The target is a phage protein with this sequence: MMTNMREEFEDRFPIPEGIEWRDTDYFPVQTDNVHVYVALAGVSARYTSMWKAWQASRAALRVELPDDGIEDCRRDWQNSCRDNFDTGYCYATDRITQALQQAGIEVK

The starting binder is a nanobody (VHH) with this sequence: QLQLVESGGGLVQPGGSLRLSCEASGFTSPPNLMGWYRQAPGKQRELVAFIDLGLGTTYADSVKGRFTISRDNAKNTVYLQMNSLRPEDTAIYYCAALLFSGYDEEEYWGKGTPVTVSS

This is the structural model for those sequences.
Amino acid sequence: MMTNMREEFEDRFPIPEGIEWRDTDYFPVQTDNVHVYVALAGVSARYTSMWKAWQASRAALRVELPDDGIEDCRRDWQNSCRDNFDTGYCYATDRITQALQQAGIEVK
Amino acid sequence: QLQLVESGGGLVQPGGSLRLSCEASGFTSPPNLMGWYRQAPGKQRELVAFIDLGLGTTYADSVKGRFTISRDNAKNTVYLQMNSLRPEDTAIYYCAALLFSGYDEEEYWGKGTPVTVSS
């Protein structure tokens, strides 16, 4: 699991004032005022729902690219008749991977 | 049917202790907050103590240090340990569950359990 998913979410949707991450979810910051705490609980619940939707969306979006992966593209091939094909394949694959990642879709 | 059932109220002398319990049933997922309100005769209902899904707690100033709230999320049950009880704690104690659905806040209540602190 990439730890950056929460950072990306929080960058796009900043944590509301009075809300903090606690273990596995967002909750109100500890306060001495019970009325303030209950009000913040509503805010934290809505933000947590957004976070869970973000996670579910990312988990549901998967793309697997054709097998002839990027790893082979940078190897020095002893069979030179394939070098131009592999170069074009790697270029296209890199371009496609970048476009999918910019759209928030996991590639693998 | 969503239901909150309180138990543990009664008559107790000043300085005594009681433990309230509240079992929630019919909820498809644990409520965001569970806790207790109380209402004394002729007074407005007031917040006493609440606990969230992460077990964070909050208390009214009047009960801090004397009351302890706890929660079993697997059983949807909340407990209120009340120590050093005073006559001013006399009230009907209502279990409450707060659910947040979209932009709506829904409050669910039990029937209440009376607590009387008197000599």

The site centres on a helical stretch of the target carrying V34, Y37, V38, A41, G42, A45 and R46. Beside it lie strand residues R22, F27 and P28, and a loop running from Q30 to N33. Residues are numbered sequentially along each chain, not by an antibody scheme.

Each candidate is made from the parent, the best design so far. All structures and outcomes here are computed predictions about the interface, not measurements.

## Candidate 1: T57A

Q: What happens when T57A trims a side chain in the binder's CDR2?

A: The mutation is predicted to be harmless but no improvement, so the parent stays. Both threonine and alanine hydrogen bond to target Q30 through their backbone, which probably explains why the side chain can be shortened.

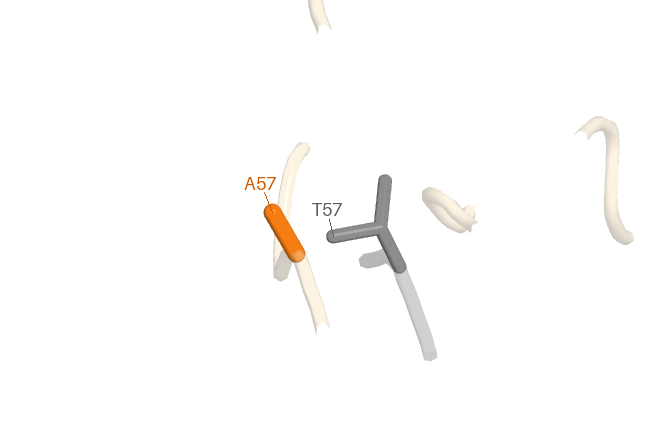
T57A is shown with the old side chain gray and the new one orange; target residues, blue in other close-ups, are too distant to appear. The close-ups each come from a single predicted structure, whose polar contacts are dashed; the text follows the consensus of the predictions, so the two can differ.

## Candidate 2: L53I and G54F

Q: How does CDR2 respond to L53I together with G54F?

A: This candidate comes out behind in the prediction. In the parent, L53 rests against target F27, while G54 grazes target R22 and F27. The variant cannot be placed reliably on the target. A phenyl ring may not fit where glycine sits, but the two mutations are not separated.

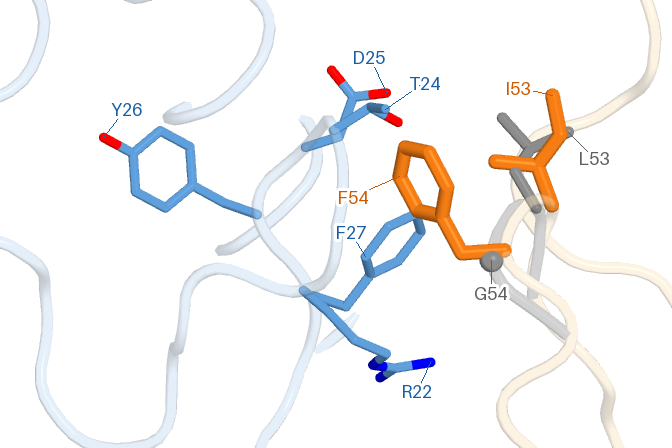
L53I and G54F are laid onto the parent's pose near target R22, D25, Y26 and F27.

## Candidate 3: T58V

Q: What does T58V do by swapping a CDR2 hydroxyl for a methyl group?

A: The prediction puts it level with the parent, which is kept. Valine has nearly the shape of threonine and lies against the same target residues, V34 and Y37. The hydroxyl therefore seems to contribute little.

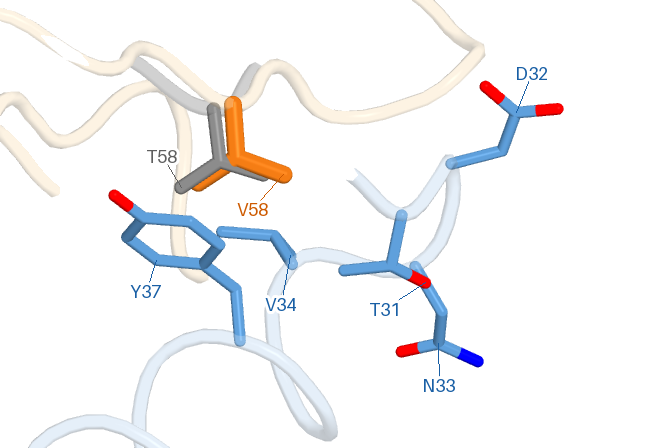
T58V appears beside target T31, D32, N33, V34 and Y37.

## Candidate 4: F100G and E105R

Q: What follows from making F100G and E105R in CDR3?

A: The pair is predicted to be harmful. The parent's F100 covers target A41, G42 and A45, whereas E105 has no consistent partner. Such small target residues leave a flat helix surface that suits a ring, making its removal the likelier cause. However, the variant has no dependable pose, and the charge reversal could also matter.

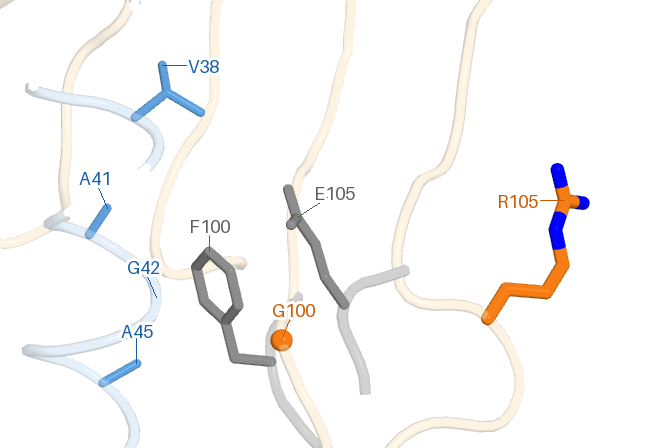
F100G and E105R are overlaid on the parent's pose with target V38, A41, G42 and A45.

## Candidate 5: G54K and F100I

Q: How does G54K in CDR2 fare alongside F100I in CDR3?

A: Together they fall behind in the prediction, and no trustworthy pose emerges. Lysine brings length and positive charge near target R22, while isoleucine replaces the flat ring over target G42 with a branched group. Either change could be responsible.

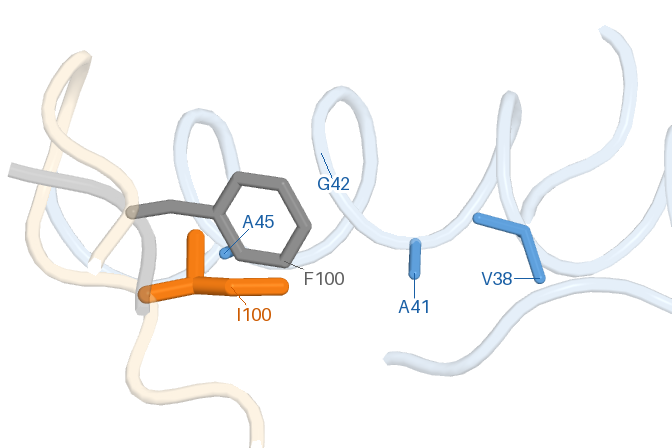
F100I is shown with target V38, A41, G42 and A45.

## Candidate 6: G54V

Q: What does the single CDR2 mutation G54V do?

A: It is predicted to be harmful, and the binder's placement becomes uncertain. This time the effect belongs to position 54 alone. Glycine only brushes target R22 and F27, so its value may lie in taking little room or allowing a backbone turn that valine resists.

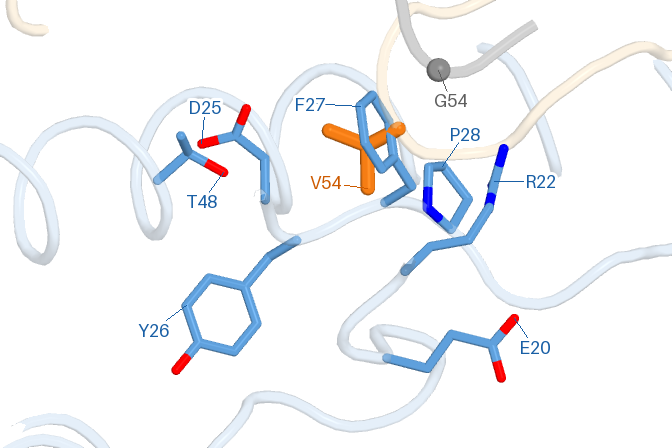
G54V is laid onto the parent's pose among target residues including R22, F27 and P28.

## Candidate 7: F50L and L53E

Q: What comes of pairing F50L with L53E in CDR2?

A: This candidate comes out ahead in the prediction and becomes the parent. Where F50 pressed against target V38, the smaller L50 only skims Y37 and V38. E53 keeps the contact with target F27, plausibly through the carbon portion of its side chain. Elsewhere, binder L33 gains contact with target Y37, and binder L47 loses target H35.

Less bulk at position 50 may let the binder settle differently against the helix, and an acid may suit the neighbourhood of target R22, though no new salt bridge appears. Neither mutation can take the credit alone.

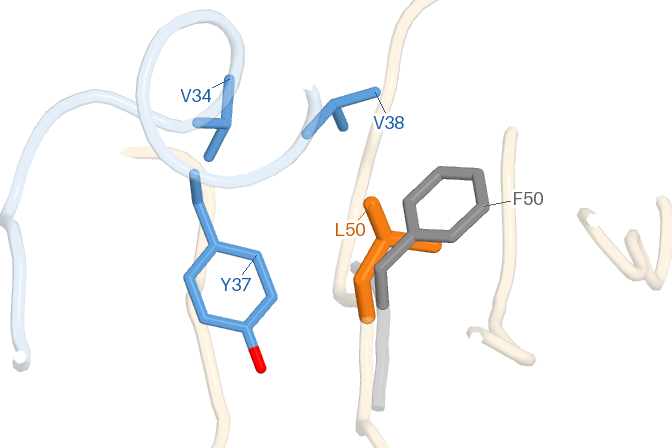
F50L is shown beside target V34, Y37 and V38.

## Candidate 8: G56P and T58L

Q: How does the new parent take G56P and T58L, both in CDR2?

A: The combination is predicted to be very harmful. In the parent, the G56 backbone hydrogen bonds to target Y37, and T58 lies against target V34 and Y37. The variant yields no reliable pose. Proline restricts the backbone and lacks an amide hydrogen, so it could disrupt this arrangement, but the pair alone cannot assign blame.

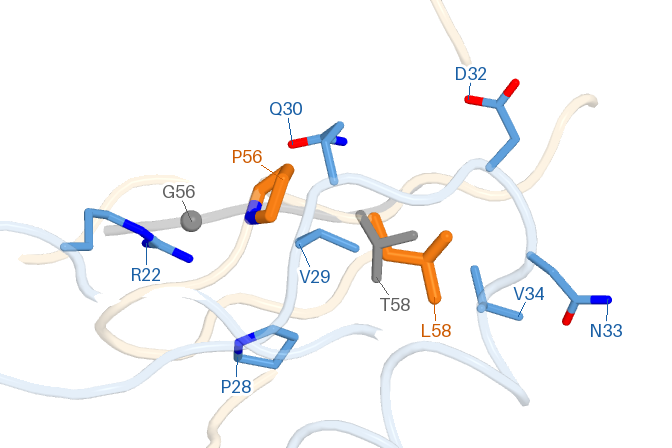
G56P and T58L are overlaid on the parent's pose near target R22, P28, Q30, D32 and V34.

## Candidate 9: T57F

Q: What if T57F puts an aromatic ring into CDR2?

A: It comes out about even in the prediction and is not carried forward. The backbone hydrogen bond to target Q30 persists. With both alanine and phenylalanine tolerated, position 57 appears to work mainly through its main chain.

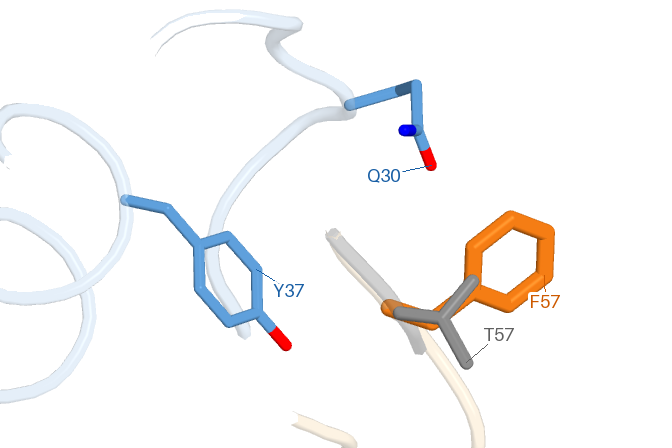
T57F appears with target Q30 and Y37.

## Candidate 10: T58L

Q: What does T58L do on its own in CDR2?

A: It comes out far ahead in the prediction and joins the parent. Leucine retains target V34 and Y37 and also reaches the target loop at T31, D32 and N33. Binder D52 gains a backbone hydrogen bond to target Y37 while losing contact with F27.

Since valine made no difference, the gain probably reflects leucine's longer reach more than hydrophobicity alone. The result also points to G56P as the trouble in candidate 8.

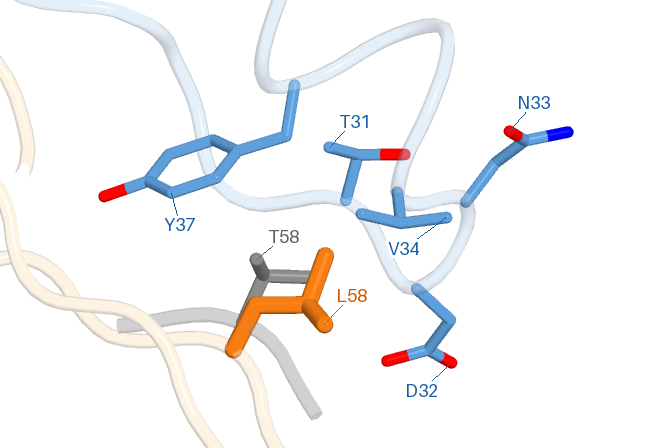
T58L is shown among target T31, D32, N33, V34 and Y37.

## Candidate 11: L55G

Q: What is the effect of removing a CDR2 side chain with L55G?

A: The mutation is predicted to be harmless, without an advantage, and the parent is retained. Leucine and glycine both make only glancing contact with target R22, so there seems little to lose. Binder D52 regains target F27, to no evident benefit.

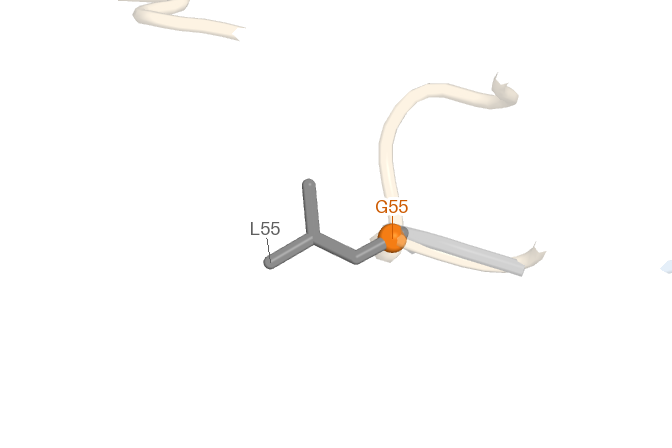
L55G is shown with no target residue near enough to draw.

## Candidate 12: E107W

Q: How does the design fare with E107W in CDR3?

A: The mutation is predicted to be helpful and is carried forward. E107 had no stable contact, and tryptophan itself only grazes target V38. The other changes involve its binder neighbours: F100 now also meets target V38, and the G102 backbone hydrogen bonds to target R46. Tryptophan may act indirectly, by positioning CDR3 along the helix.

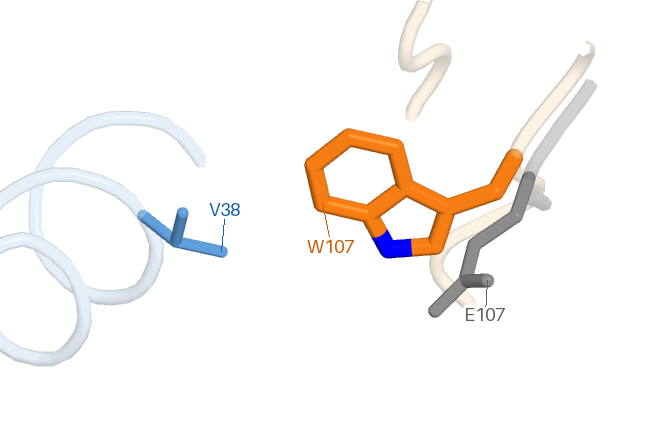
E107W appears beside target V38.

## Candidate 13: L33Y and Y103D

Q: What happens with L33Y in CDR1 and Y103D in CDR3?

A: The candidate lands far behind in the prediction. The parent's L33 nestles against target Y37, V38 and A41, and Y103 lies against target R46. With no credible pose for the variant, one can only infer that tyrosine crowds the helix, that aspartate cannot replace a ring against arginine, or both.

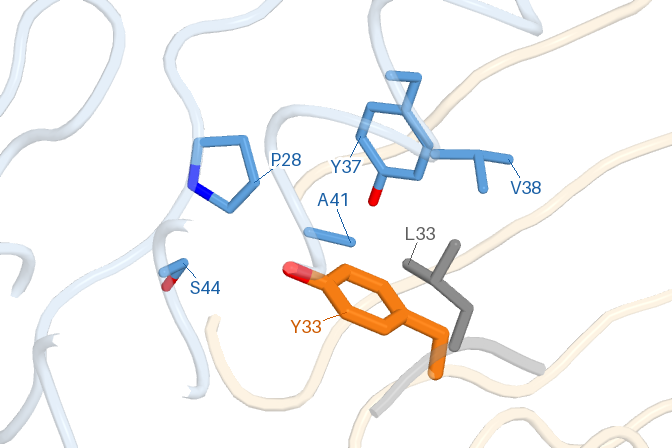
L33Y is shown with target P28, Y37, V38, A41 and S44.

## Candidate 14: L50F and G54R

Q: What results from combining L50F and G54R in CDR2?

A: These mutations are predicted to be very harmful. F50 adds target V38 to the Y37 contact made by leucine. R54 forms a salt bridge with target D25, hydrogen bonds to the Y26 backbone and touches F27, P28 and T48, but it also approaches the like charge of target K52. Binder L55 gains target P28, Y37 and L40.

In exchange, the backbone hydrogen bond that G54 makes to target R22 in this parent disappears. Binder D52 loses its salt bridge to R22 and a hydrogen bond to Y37, and binder L33 loses V38. The new contacts apparently cannot repay those losses, although each mutation's share is unknown.

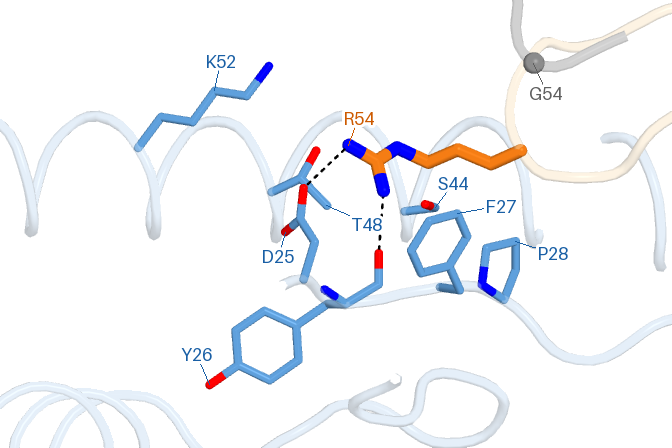
G54R is shown with the old binder laid onto the new pose, near target D25, Y26, F27, P28, T48 and K52.

## Candidate 15: I51V and D52Y

Q: How do the adjacent CDR2 mutations I51V and D52Y turn out?

A: They come out far behind in the prediction. V51 loses isoleucine's faint contact with target Y37. Y52 reaches target F27, P28, A41 and S44, hydrogen bonding to S44 and the A45 backbone, but gives up aspartate's salt bridge to R22 and hydrogen bonds to Y37.

Although binder L55 gains target F27, binder L50, E53 and G54 lose their respective links to Y37, F27 and R22. This suggests that D52 organizes the loop, though I51V may contribute to the decline.

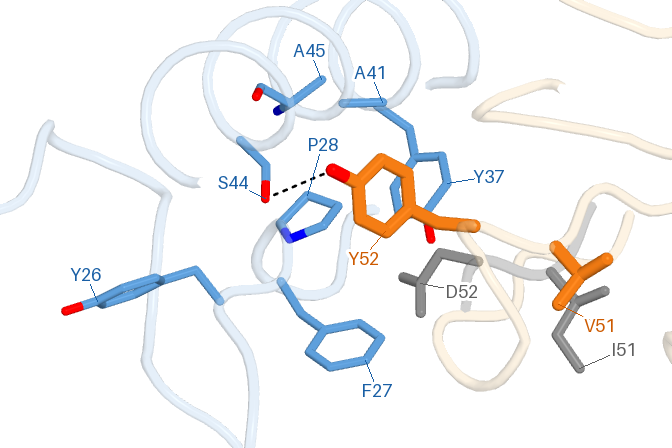
I51V and D52Y appear with target F27, P28, Y37, A41, S44 and A45.

## Candidate 16: L33Y

Q: What does L33Y do alone in CDR1?

A: It is predicted to be very harmful, again leaving no reliable pose. Leucine's place against target Y37, V38 and A41 probably cannot accommodate a longer, rigid side chain with a polar tip. L33Y is thus enough to account for candidate 13, and the effect of Y103D remains unknown.

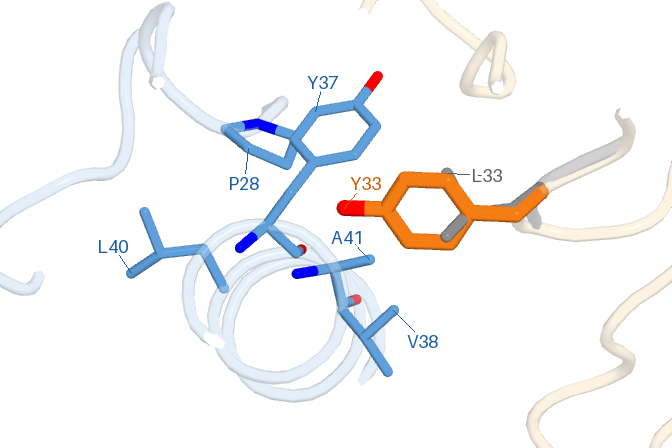
L33Y is laid onto the parent's pose beside target P28, Y37, V38, L40 and A41.

## Candidate 17: G56Y

Q: What happens when G56Y adds a ring to CDR2?

A: The prediction places it far behind the parent. Tyrosine touches target Q30 and Y37 and hydrogen bonds to the T31 backbone, but glycine's backbone bond to Y37 is gone. Also lost are the bond from binder G54 to target R22, the contact of binder L58 with T31, and the salt bridge from framework K64 to target D32. Added bulk seems to displace the surrounding interface.

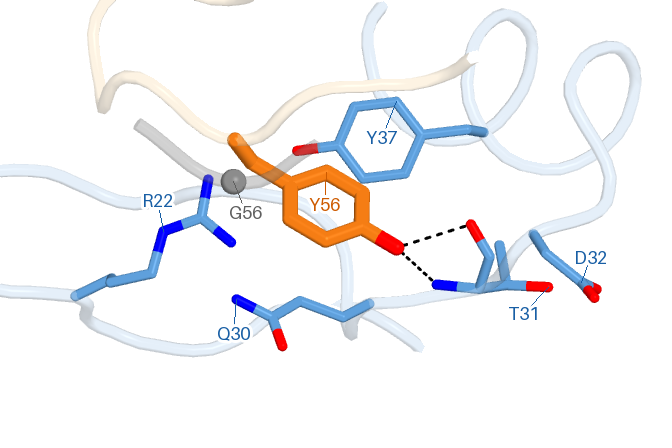
G56Y is shown with target R22, Q30, T31, D32 and Y37.

## Candidate 18: L58Y and L98M

Q: How does L58Y in CDR2 fare with L98M in CDR3?

A: The pair is predicted to be very harmful. Y58 hydrogen bonds to the backbone of target D32 and V34 and keeps most of leucine's contacts, but not T31. Binder K64 loses its salt bridge to target D32, and binder F100 loses V38. Position 98 only brushes target V38 either way. Tyrosine may be too large for position 58, though methionine cannot be cleared.

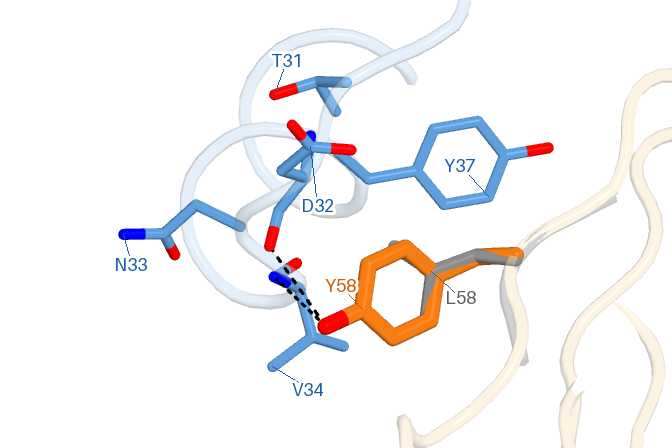
L58Y appears among target T31, D32, N33, V34 and Y37.

## Candidate 19: L50F and T57S

Q: What do L50F and T57S do together in CDR2?

A: They come out far behind in the prediction. F50 keeps target Y37 and adds V34, S57 keeps the backbone bond to target Q30, and binder D52 gains F27. These contacts do not explain the drop. Because position 57 tolerated other changes, suspicion falls on phenylalanine at 50, consistent with candidates 7 and 14 but never tested alone.

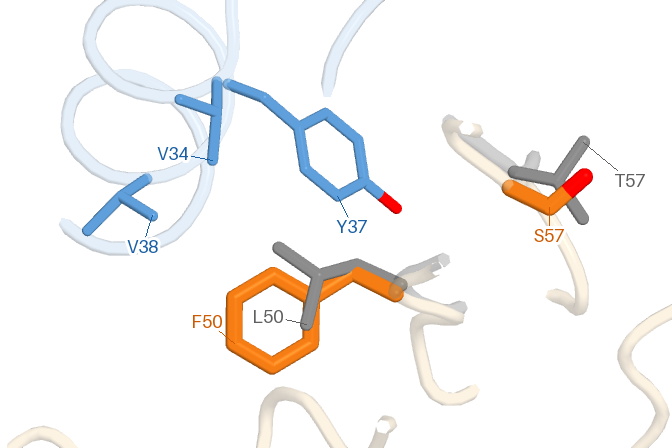
L50F and T57S are shown with target V34, Y37 and V38.

## What this target wants

The best design is candidate 12, which carries F50L, L53E, T58L and E107W. It comes out far ahead of the start in the prediction, with a confidently modelled interface.

Its sequence is: QLQLVESGGGLVQPGGSLRLSCEASGFTSPPNLMGWYRQAPGKQRELVALIDEGLGTLYADSVKGRFTISRDNAKNTVYLQMNSLRPEDTAIYYCAALLFSGYDEEWYWGKGTPVTVSS

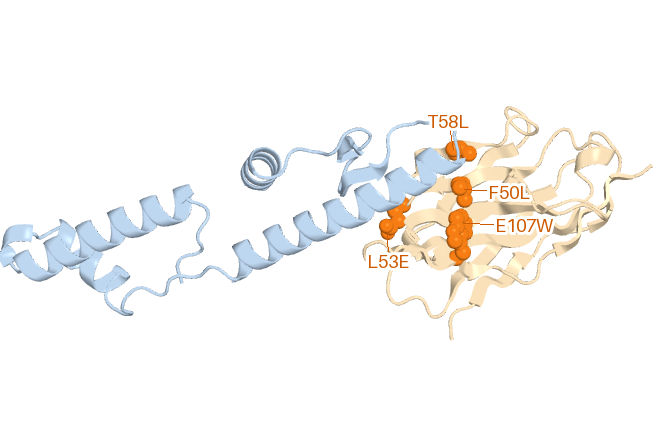
The final complex shows the target in pale blue and the binder in pale orange, with side chains that differ from the start as orange spheres.

The predictions favor a binder that surrounds target Y37 with medium-sized aliphatic side chains. Leucine at binder position 58 has the clearest support, spanning the target's helix and adjoining loop. Leucine also suits position 33 and probably 50. Farther along the helix, they favor keeping F100 over the small target residues A41, G42 and A45, with W107 apparently supporting CDR3 and Y103 lying against target R46.

The favored polar contacts centre on a short acid, binder D52, linking target R22 and Y37. Glycines at binder positions 54 and 56 bond to the same residues through their backbones, binder E53 rests on target F27, and binder K64 pairs with target D32. Positions 55 and 57 appear more forgiving.

The predictions argue against replacing either glycine, against tyrosine at 33 and, less certainly, against aromatic rings at 50, 52 and 58. Larger side chains can add contacts here, yet the candidates that gain them at the expense of the existing salt bridges and backbone bonds come out far behind.